# Editing a minibinder against an MmcQ/YjbR family protein

The target is an MmcQ/YjbR family DNA-binding protein from Nakamurella leprariae.

Target sequence: MHATAARRATELLDVTRSFPFGPDTEAFKVRERIFLMTGRLTGSPILTMKCDPLQGESLRAELAVITPGHHMNKRHWISVAAGPGVTAELIDELVTDAYLLVVGALPRARRPALPDELARLVRRPGS

Starting minibinder sequence: SLYDEIIALFARLVRRNGGDEPASMEMMRNFIRSWVENGEATMADLENMLDILFPVDANRPEFRELRRLFREYLRELRRERRRRQ

Predicted starting complex, target first:
Amino acid sequence: MHATAARRATELLDVTRSFPFGPDTEAFKVRERIFLMTGRLTGSPILTMKCDPLQGESLRAELAVITPGHHMNKRHWISVAAGPGVTAELIDELVTDAYLLVVGALPRARRPALPDELARLVRRPGS
Amino acid sequence: SLYDEIIALFARLVRRNGGDEPASMEMMRNFIRSWVENGEATMADLENMLDILFPVDANRPEFRELRRLFREYLRELRRERRRRQ
């Protein structure tokens, strides 16, 4: 799960990696803004990422392993545990969506020069 | 100390905003440790932590004071590191 998320994150433009909250939690950033963290909860892998609030509600309704982040801004962040329904394709989509949300919150002049395919999908943060 | 002031203020902010205090305090302590040991964490990472932990507008006066204390603490740590190198 972590390896899939990290692979997708590093395929995206201008992504950097660091450990600002200790060696067990890796943060993936664009323009210094975190869109994805990889970590563990009770020894099990967990992903934490930015999410549109309405999409987050839909995902949590469909998949029990998707929850509001513990101690997280529950409106704009989700946590994903390993389990049924967590496919590589879903992880790729969620990681890409998190990245585009953060990019969409940047002033236009500061955004990465995205391929047209991704540029068309850039989202503003949900209300 | 600046550390004690930061920890006390952050604990109050977590409680006031309904967070799980033990886990949030652990994240803050890990953040400070990353500054002290590696110099990797930045003021941008403080903003990231506030965005992750708090569902409210981080421009309120209580968050401004937290930022001021962290900026002061960062300067203190940088002065200490330069003296040792």
């Amino acid at each position: 799960m972590h390896a899939t998320a990290a692979r997708r994150a590093t395929e995206l433009l201008d992504v950097t990696r660091s450990f600002p909250f200790g060696p067990d939690t890796e943060a993936f950033k664009v323009r210094e803004r975190i869109f994805l963290m990889t970590g563990r909860l009770t020894g099990s892998p967990i992903l934490t990422m930015k999410c549109d609030p309405l999409q987050g509600e839909s995902l949590r309704a469909e998949l029990a392993v998707i929850t509001p982040g513990h101690h997280m801004n529950k409106r704009h962040w989700i946590s994903v545990a390993a389990g049924p329904g967590v496919t590589a394709e879903l992880i790729d989509e969620l990681v890409t969506d998190a990245y585009l949300l953060v990019v969409g919150a940047l002033p236009r002049a500061r955004r990465p020069a995205l391929p047209d395919e991704l540029a068309r999908l850039v989202r503003r943060p949900g209300s | 100390s600046l550390y004690d002031e930061i920890i006390a203020l952050f604990a109050r902010l977590v409680r006031r905003n309904g967070g799980d205090e033990p886990a949030s305090m652990e994240m803050m302590r890990n953040f400070i440790r990353s500054w002290v040991e590696n110099g990797e964490a930045t003021m941008a990472d403080l903003e990231n932590m506030l965005d992750i932990l708090f569902p409210v507008d981080a421009n309120r006066p209580e968050f401004r004071e937290l930022r001021r204390l962290f900026r002061e603490y960062l300067r203190e740590l940088r002065r200490e590191r330069r003296r040792r190198q």

All structures and binding effects described here are computed, and however believable, none has been measured.

Variant 1. The first edits to the binder are N30→H + A41→W. N30, in helix 2, rests against target F21, while the loop residue A41 makes no lasting contact. The variant ranks far worse than the start, which remains the current lead. H30 reaches target F21 and G22 and hydrogen-bonds to the F21 backbone, but W41 finds no partner, and binder D45 leaves target P20. The added bulk may disturb the fit along this target loop.

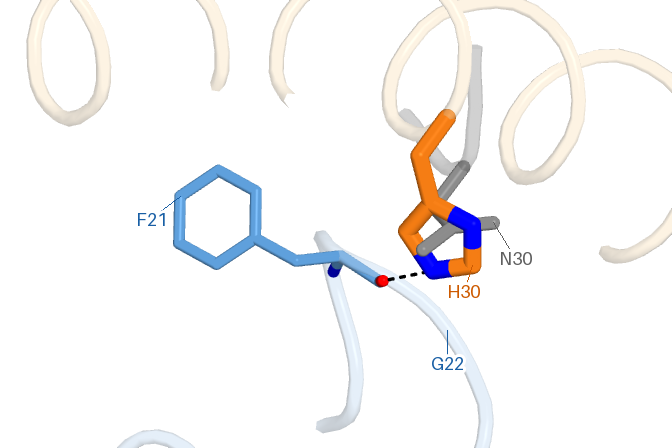
N30→H beside target F21 and G22, with the old side chain in gray, the new one in orange and target residues in blue. Only one of the repeated predictions is pictured each time, with dashes for its possible hydrogen bonds; a bond that most other predictions lack is treated as absent in the text.

Variant 2. G19→V + N38→L changes a loop position and a helix 2 position, neither in steady contact with the target. The pair is predicted to improve binding and becomes the current lead. V19 only grazes target H71, and L38 stays off the interface. The gains lie elsewhere: binder S34 now meets target P20 and hydrogen-bonds to the G22 backbone, and binder E40 bonds to the F19 backbone. The effect is probably indirect, perhaps through a better-seated helix 2.

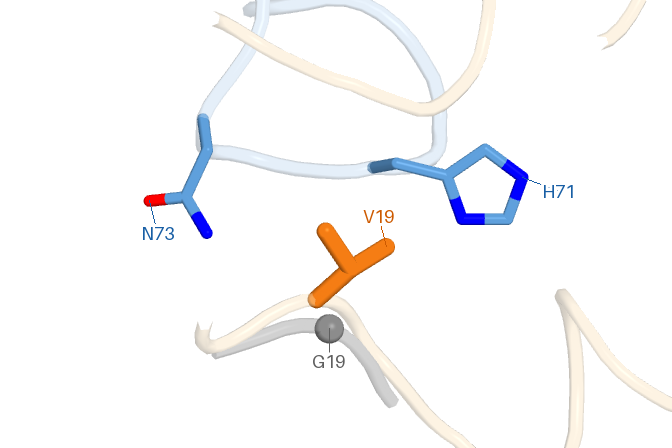
G19→V with target H71 and N73.

Variant 3. In N30→L + D51→Y, the outgoing asparagine touches target F21, and the aspartate, in helix 3, forms a salt bridge with target K50. This is a much poorer predicted binder than the current lead. L30 still touches F21, but Y51 holds no contact, and the bonds from binder S34 and E40 to target G22 and F19 disappear. Losing the charge pair is a plausible cost, though leucine may share the blame.

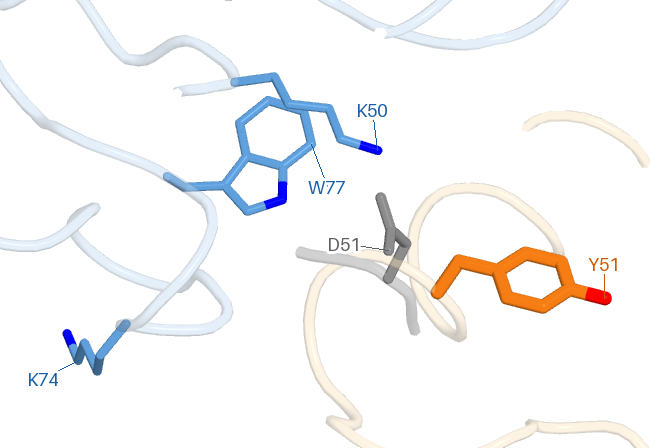
D51→Y with target K50, K74 and W77.

Variant 4. Next comes S24→G + I52→H + L53→E. S24 in helix 2 and L53 in helix 3 brush target H71, while I52 lies against target M37 and W77. The variant falls far behind in the prediction, with no reliable bound arrangement. Methionine and tryptophan offer a greasy surface that probably suits isoleucine better than polar histidine, and glycine may also weaken helix 2.

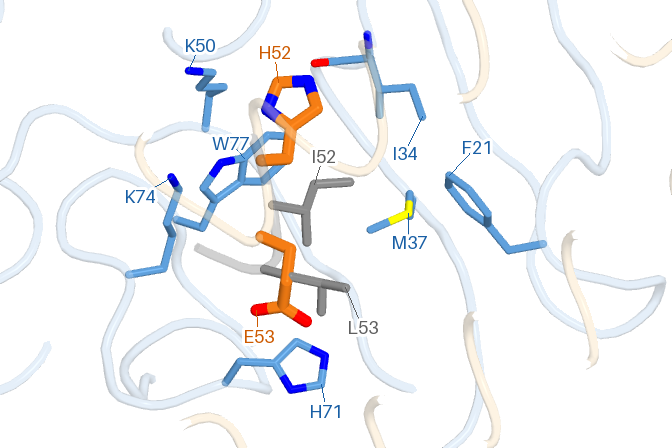
I52→H and L53→E, laid onto the current lead's pose, near target M37, H71 and W77.

Variant 5. S34→E + E40→Q alters two hydrogen-bonding residues. S34 nestles against target P20 and bonds to the backbone of F19, P20 and G22, while the loop residue E40 bonds to the F19 backbone. The edits are predicted to impair binding severely. E34 merely touches G22, Q40 has no steady partner, and binder A41 comes away from P20. A short hydroxyl can both donate and accept hydrogen bonds at close range, which a long carboxylate is unlikely to mimic.

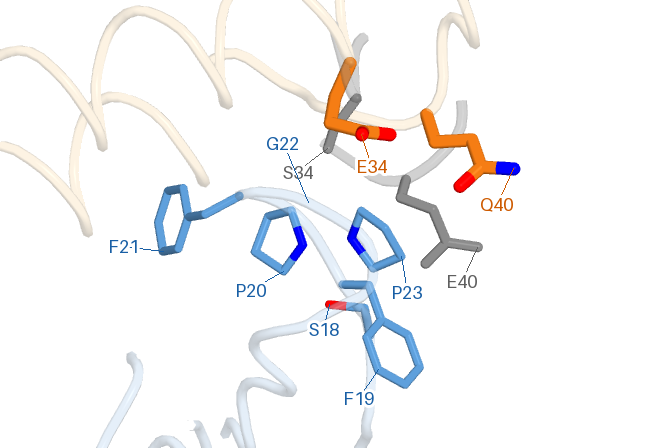
S34→E and E40→Q along the target stretch from S18 to P23.

Variant 6. M27→S + S34→E + N48→A replaces a methionine lying on target F21, the same serine, and a helix 3 asparagine that bonds to the backbone of target E32 and I34. It ranks far worse, and the model cannot place the binder with confidence. A nonpolar contact and the hydrogen-bonding groups of both helices change at once, so the loss cannot be pinned on one edit.

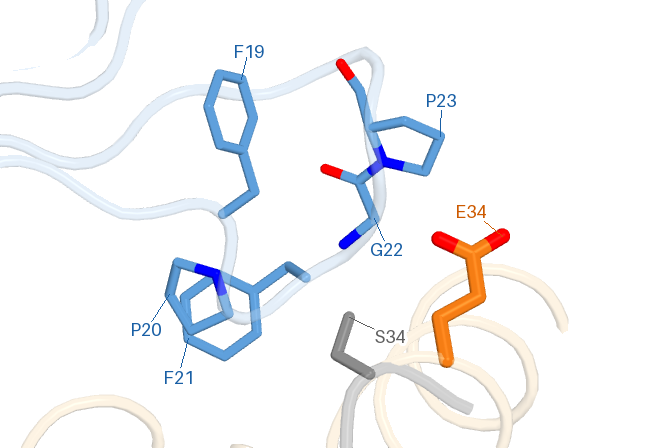
S34→E, laid onto the current lead's pose, near target F19, P20, F21 and G22.

Variant 7. With D20→T + I52→V, the edits fall on a loop residue that skims target H71 and the isoleucine on target M37 and W77. The prediction puts this variant far behind. T20 has no stable contact. V52 keeps both partners and adds a backbone bond with target N73, but the binder shifts, and its S34 loses its hold on target F19, P20 and G22. Even a slightly shorter side chain at 52 may reseat the binder, although T20 could also be responsible.

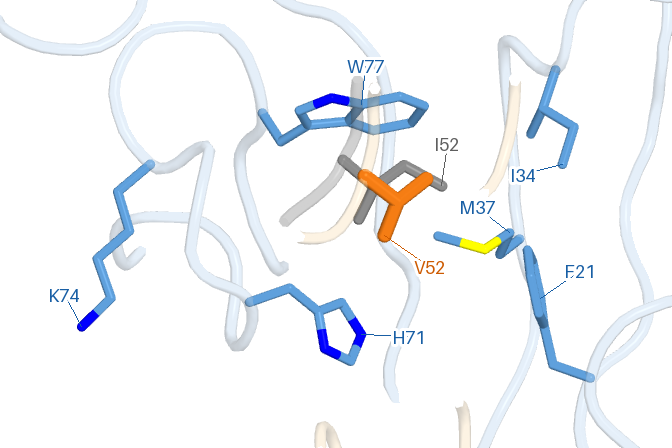
I52→V among target I34, M37 and W77.

Variant 8. The edits are E40→T + E47→D + F63→L. E40 bonds to the target F19 backbone, whereas E47 in helix 3 and F63 in helix 4 have no regular target partner. The result is a better predicted binder and becomes the current lead, retaining V19 and L38. T40 keeps the F19 bond, D47 lightly touches target R33, and L63 stays away from the target. Binder L53 gains a backbone bond with target N73, while S34 gives up its F19 bond. These modest changes do not reveal which edit helps.

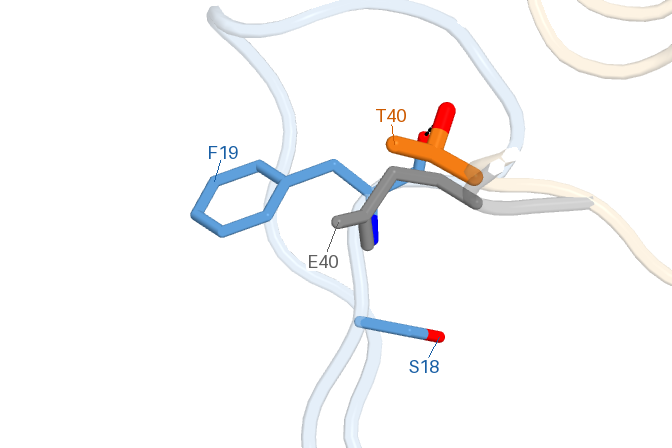
E40→T beside target S18 and F19.

Variant 9. G18→E + N30→S + A41→L is tried next. In the current lead, the loop residue G18 grazes target K74, N30 touches target F21 and bonds to its backbone, and A41 sits against target P20. The variant ranks much worse. E18 forms no salt bridge with K74, and S30 hardly reaches F21. L41 stays on P20, but binder S34 loses P20 and G22. Serine may be too short at 30, or leucine may crowd its neighbors at 41.

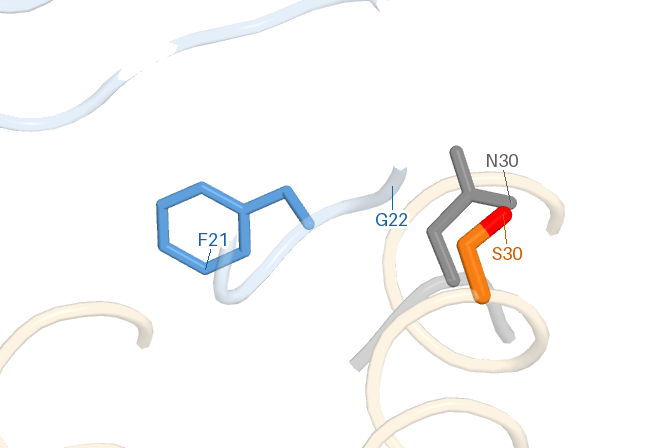
N30→S beside target F21 and G22.

Variant 10. S24→A + S34→N swaps both serines, of which S24 has no steady contact and S34 leans on target P20 and bonds to the P20 and G22 backbone. The variant comes out behind in the prediction, though not drastically. A24 remains uninvolved. N34 bonds to the F19 and P20 backbone instead, while binder T40 and A41 lose F19 and P20. The larger amide seems to preserve hydrogen bonding at the expense of nearby contacts.

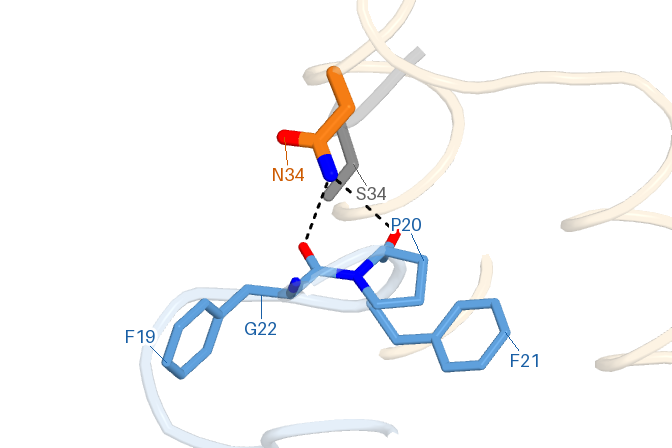
S34→N with target F19, P20, F21 and G22.

Variant 11. A41→H + D51→E + L53→E changes the alanine on target P20, the aspartate paired with target K50, and the leucine whose backbone bonds with target N73. Predicted binding is greatly impaired. E51 forms salt bridges with both R33 and K50 of the target, yet H41 and E53 make only glancing contacts, and binder N30 and S34 loosen on target F21 and P20. The extra charge pair apparently cannot make up for a poorer fit elsewhere.

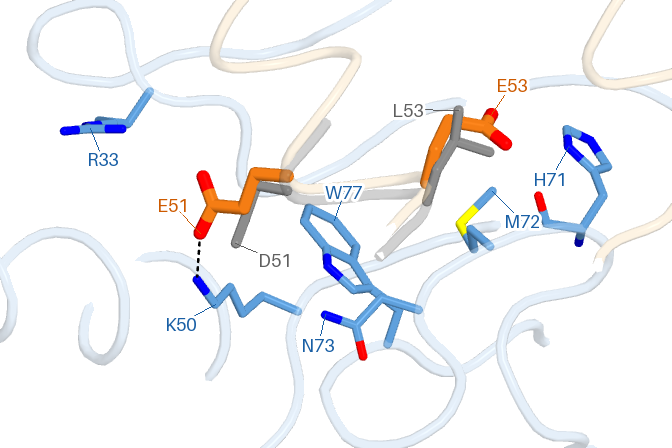
D51→E and L53→E with target R33, K50, H71, M72 and N73.

Variant 12. N30→R + S34→G edits the helix 2 residues that bond to the backbone of target P20, F21 and G22. The variant is a far poorer predicted binder. R30 touches F21 without the hydrogen bond, G34 scarcely meets P20, and binder L53 and P55 lose target N73. Glycine has no hydroxyl to offer, and arginine is probably too long to stand in for asparagine.

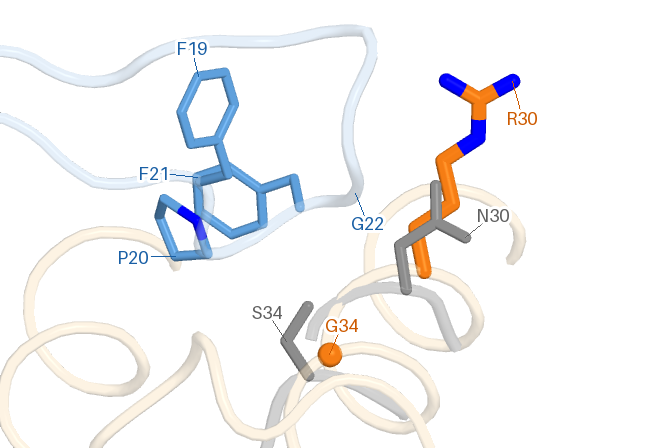
N30→R and S34→G along target F19 to G22.

Variant 13. In helix 3, M49→A + L53→R replaces a methionine against target F21 and the leucine that bonds through its backbone to target N73. It ranks far below the current lead. A49 still meets F21, and R53 lies against target H71, but the N73 bond goes, as do the hydrogen bonds of binder S34 and T40. Alanine presumably covers less of the aromatic ring, and arginine may displace the end of the helix.

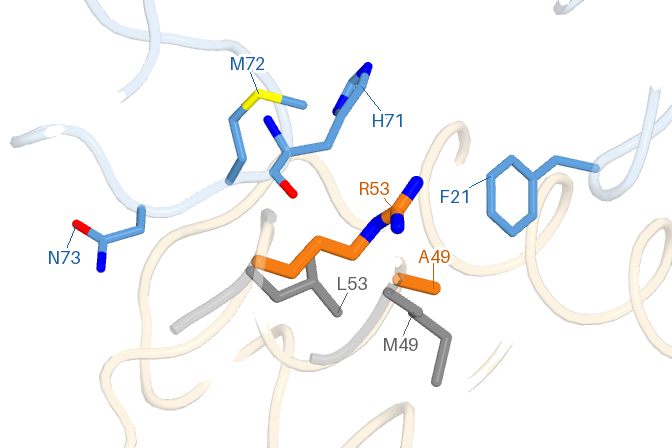
M49→A and L53→R with target F21, H71, M72 and N73.

Variant 14. The pair T42→N + D45→W changes a loop residue that brushes target E32 and a helix 3 residue that touches target P20 and forms a salt bridge with K29. The variant ends up far behind in the prediction, without a dependable docking position. Tryptophan cannot pair with the lysine's charge and may be too large for this spot, though the asparagine's role is unknown.

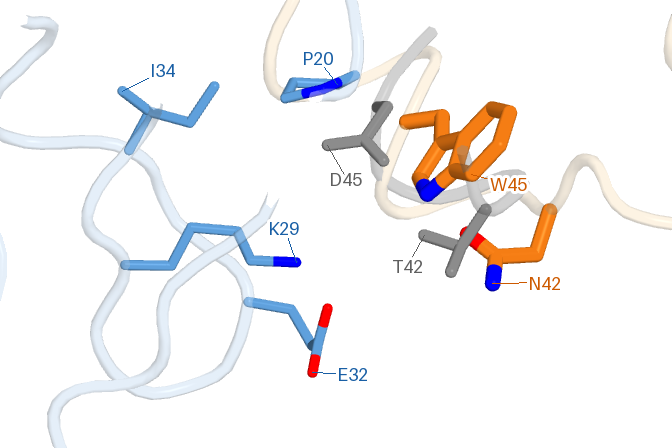
D45→W and T42→N with target P20, K29, E32 and I34.

Variant 15. A23→I + D47→N + I52→K follows. A23 in helix 2 rests on target H71, D47 skims target R33, and I52 contacts target M37, M72 and W77. The edits are predicted to impair binding heavily, and no convincing complex emerges. A charged lysine on that nonpolar patch is a likely cause, consistent with the histidine variant, although isoleucine at 23 might also crowd H71.

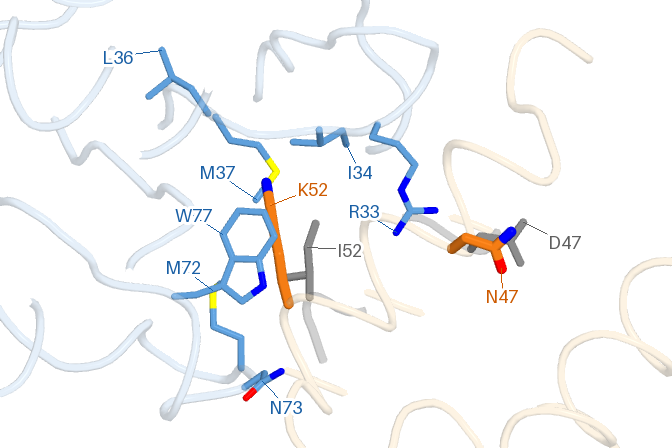
I52→K and D47→N, laid onto the current lead's pose, near target R33, M37, M72 and W77.

Variant 16. A23→V + M27→L + D51→K alters the binder's contacts with target H71, F21 and K50, respectively. It ranks much worse. V23 no longer holds H71, while L27 keeps F21. K51 retains its backbone bond to target N73 but loses the salt bridge, and binder I52 slips off target M37. Placing a positive charge near target K50 and R33 probably turns attraction into repulsion.

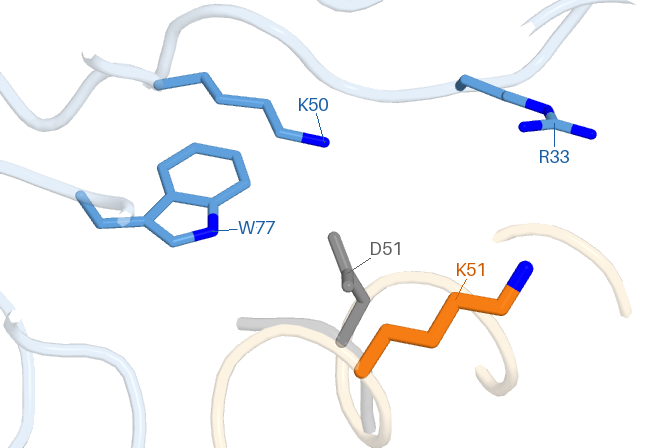
D51→K with target R33, K50 and W77.

Variant 17. N48→D + D51→E makes small chemical changes to the asparagine bonded to the backbone of target E32 and I34 and to the aspartate paired with K50. This is a much poorer predicted binder. D48 gains a salt bridge with target R33 and keeps the I34 bond but loses the one to E32. E51 still pairs with K50, while binder S34, T40 and L53 each lose hydrogen bonding. Aspartate cannot donate a hydrogen bond as asparagine does, and glutamate's extra length may shift the helix.

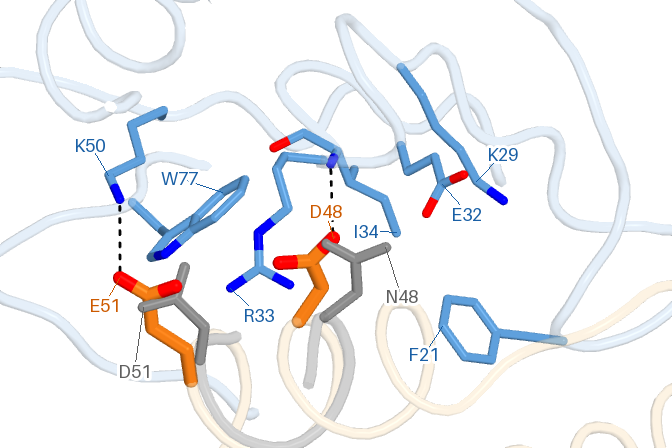
N48→D and D51→E with target E32, R33, I34 and K50.

Variant 18. In A23→G + D47→A + L53→Y, the old residues touch target H71, graze R33 and bond with the N73 backbone, respectively. The variant comes out far behind in the prediction. G23 and A47 have no lasting contacts. Y53 lies against target H71 and M72 without the N73 bond, and binder D51 loses its salt bridge with K50. As with glutamate and arginine at 53, the new side chain may unsettle this end of helix 3, but the other edits could contribute.

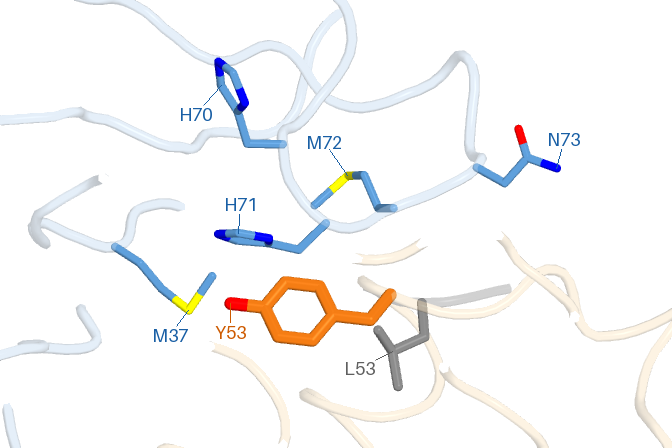
L53→Y with target M37, H71, M72 and N73.

The best design overall is variant 8, which carries G19→V + N38→L + E40→T + E47→D + F63→L. It ranks far better than the start, and its interface is predicted with confidence.

Final sequence: SLYDEIIALFARLVRRNGVDEPASMEMMRNFIRSWVELGTATMADLDNMLDILFPVDANRPELRELRRLFREYLRELRRERRRRQ

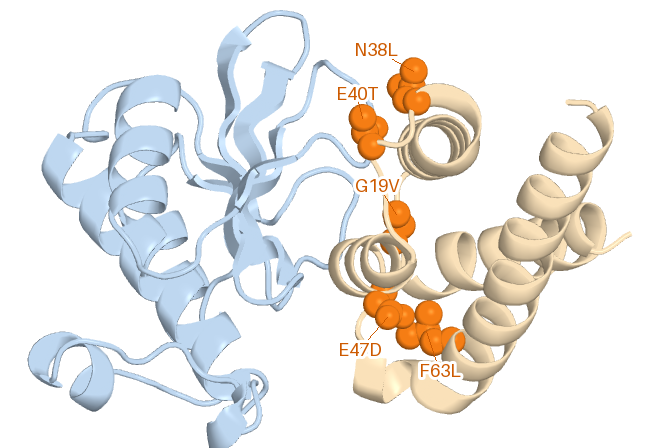
The final complex, with the target in pale blue, the binder in pale orange and side chains that differ from the start as orange spheres.

Because every variant combines edits, preferences at individual positions are inferences. The predictions favor a binder that grips the target loop from F19 to G22. Binder M27, F31 and M49 supply nonpolar surface around target F21, a small A41 sits against P20, and the compact polar side chains of N30, S34 and T40 suit hydrogen bonding to the loop's backbone.

Along helix 3, the predictions favor short acidic residues at 45 and 51, facing target K29 and K50, and a neutral amide at 48 for the backbone of target E32 and I34. Isoleucine at 52 fits the patch formed by target M37, M72 and W77. Leucine is preferred at 53, where the binder's backbone meets target N73, and alanine at 23, against target H71.

The changes to avoid are polar or charged residues at 52, a lost or reversed charge at 51, bulk at 41 or 45, and replacement of N30 or S34. Added salt bridges do not rescue variants that lose other contacts. The predicted gains come from variants that edit the margins of the interface or positions outside it and leave its central side chains in place.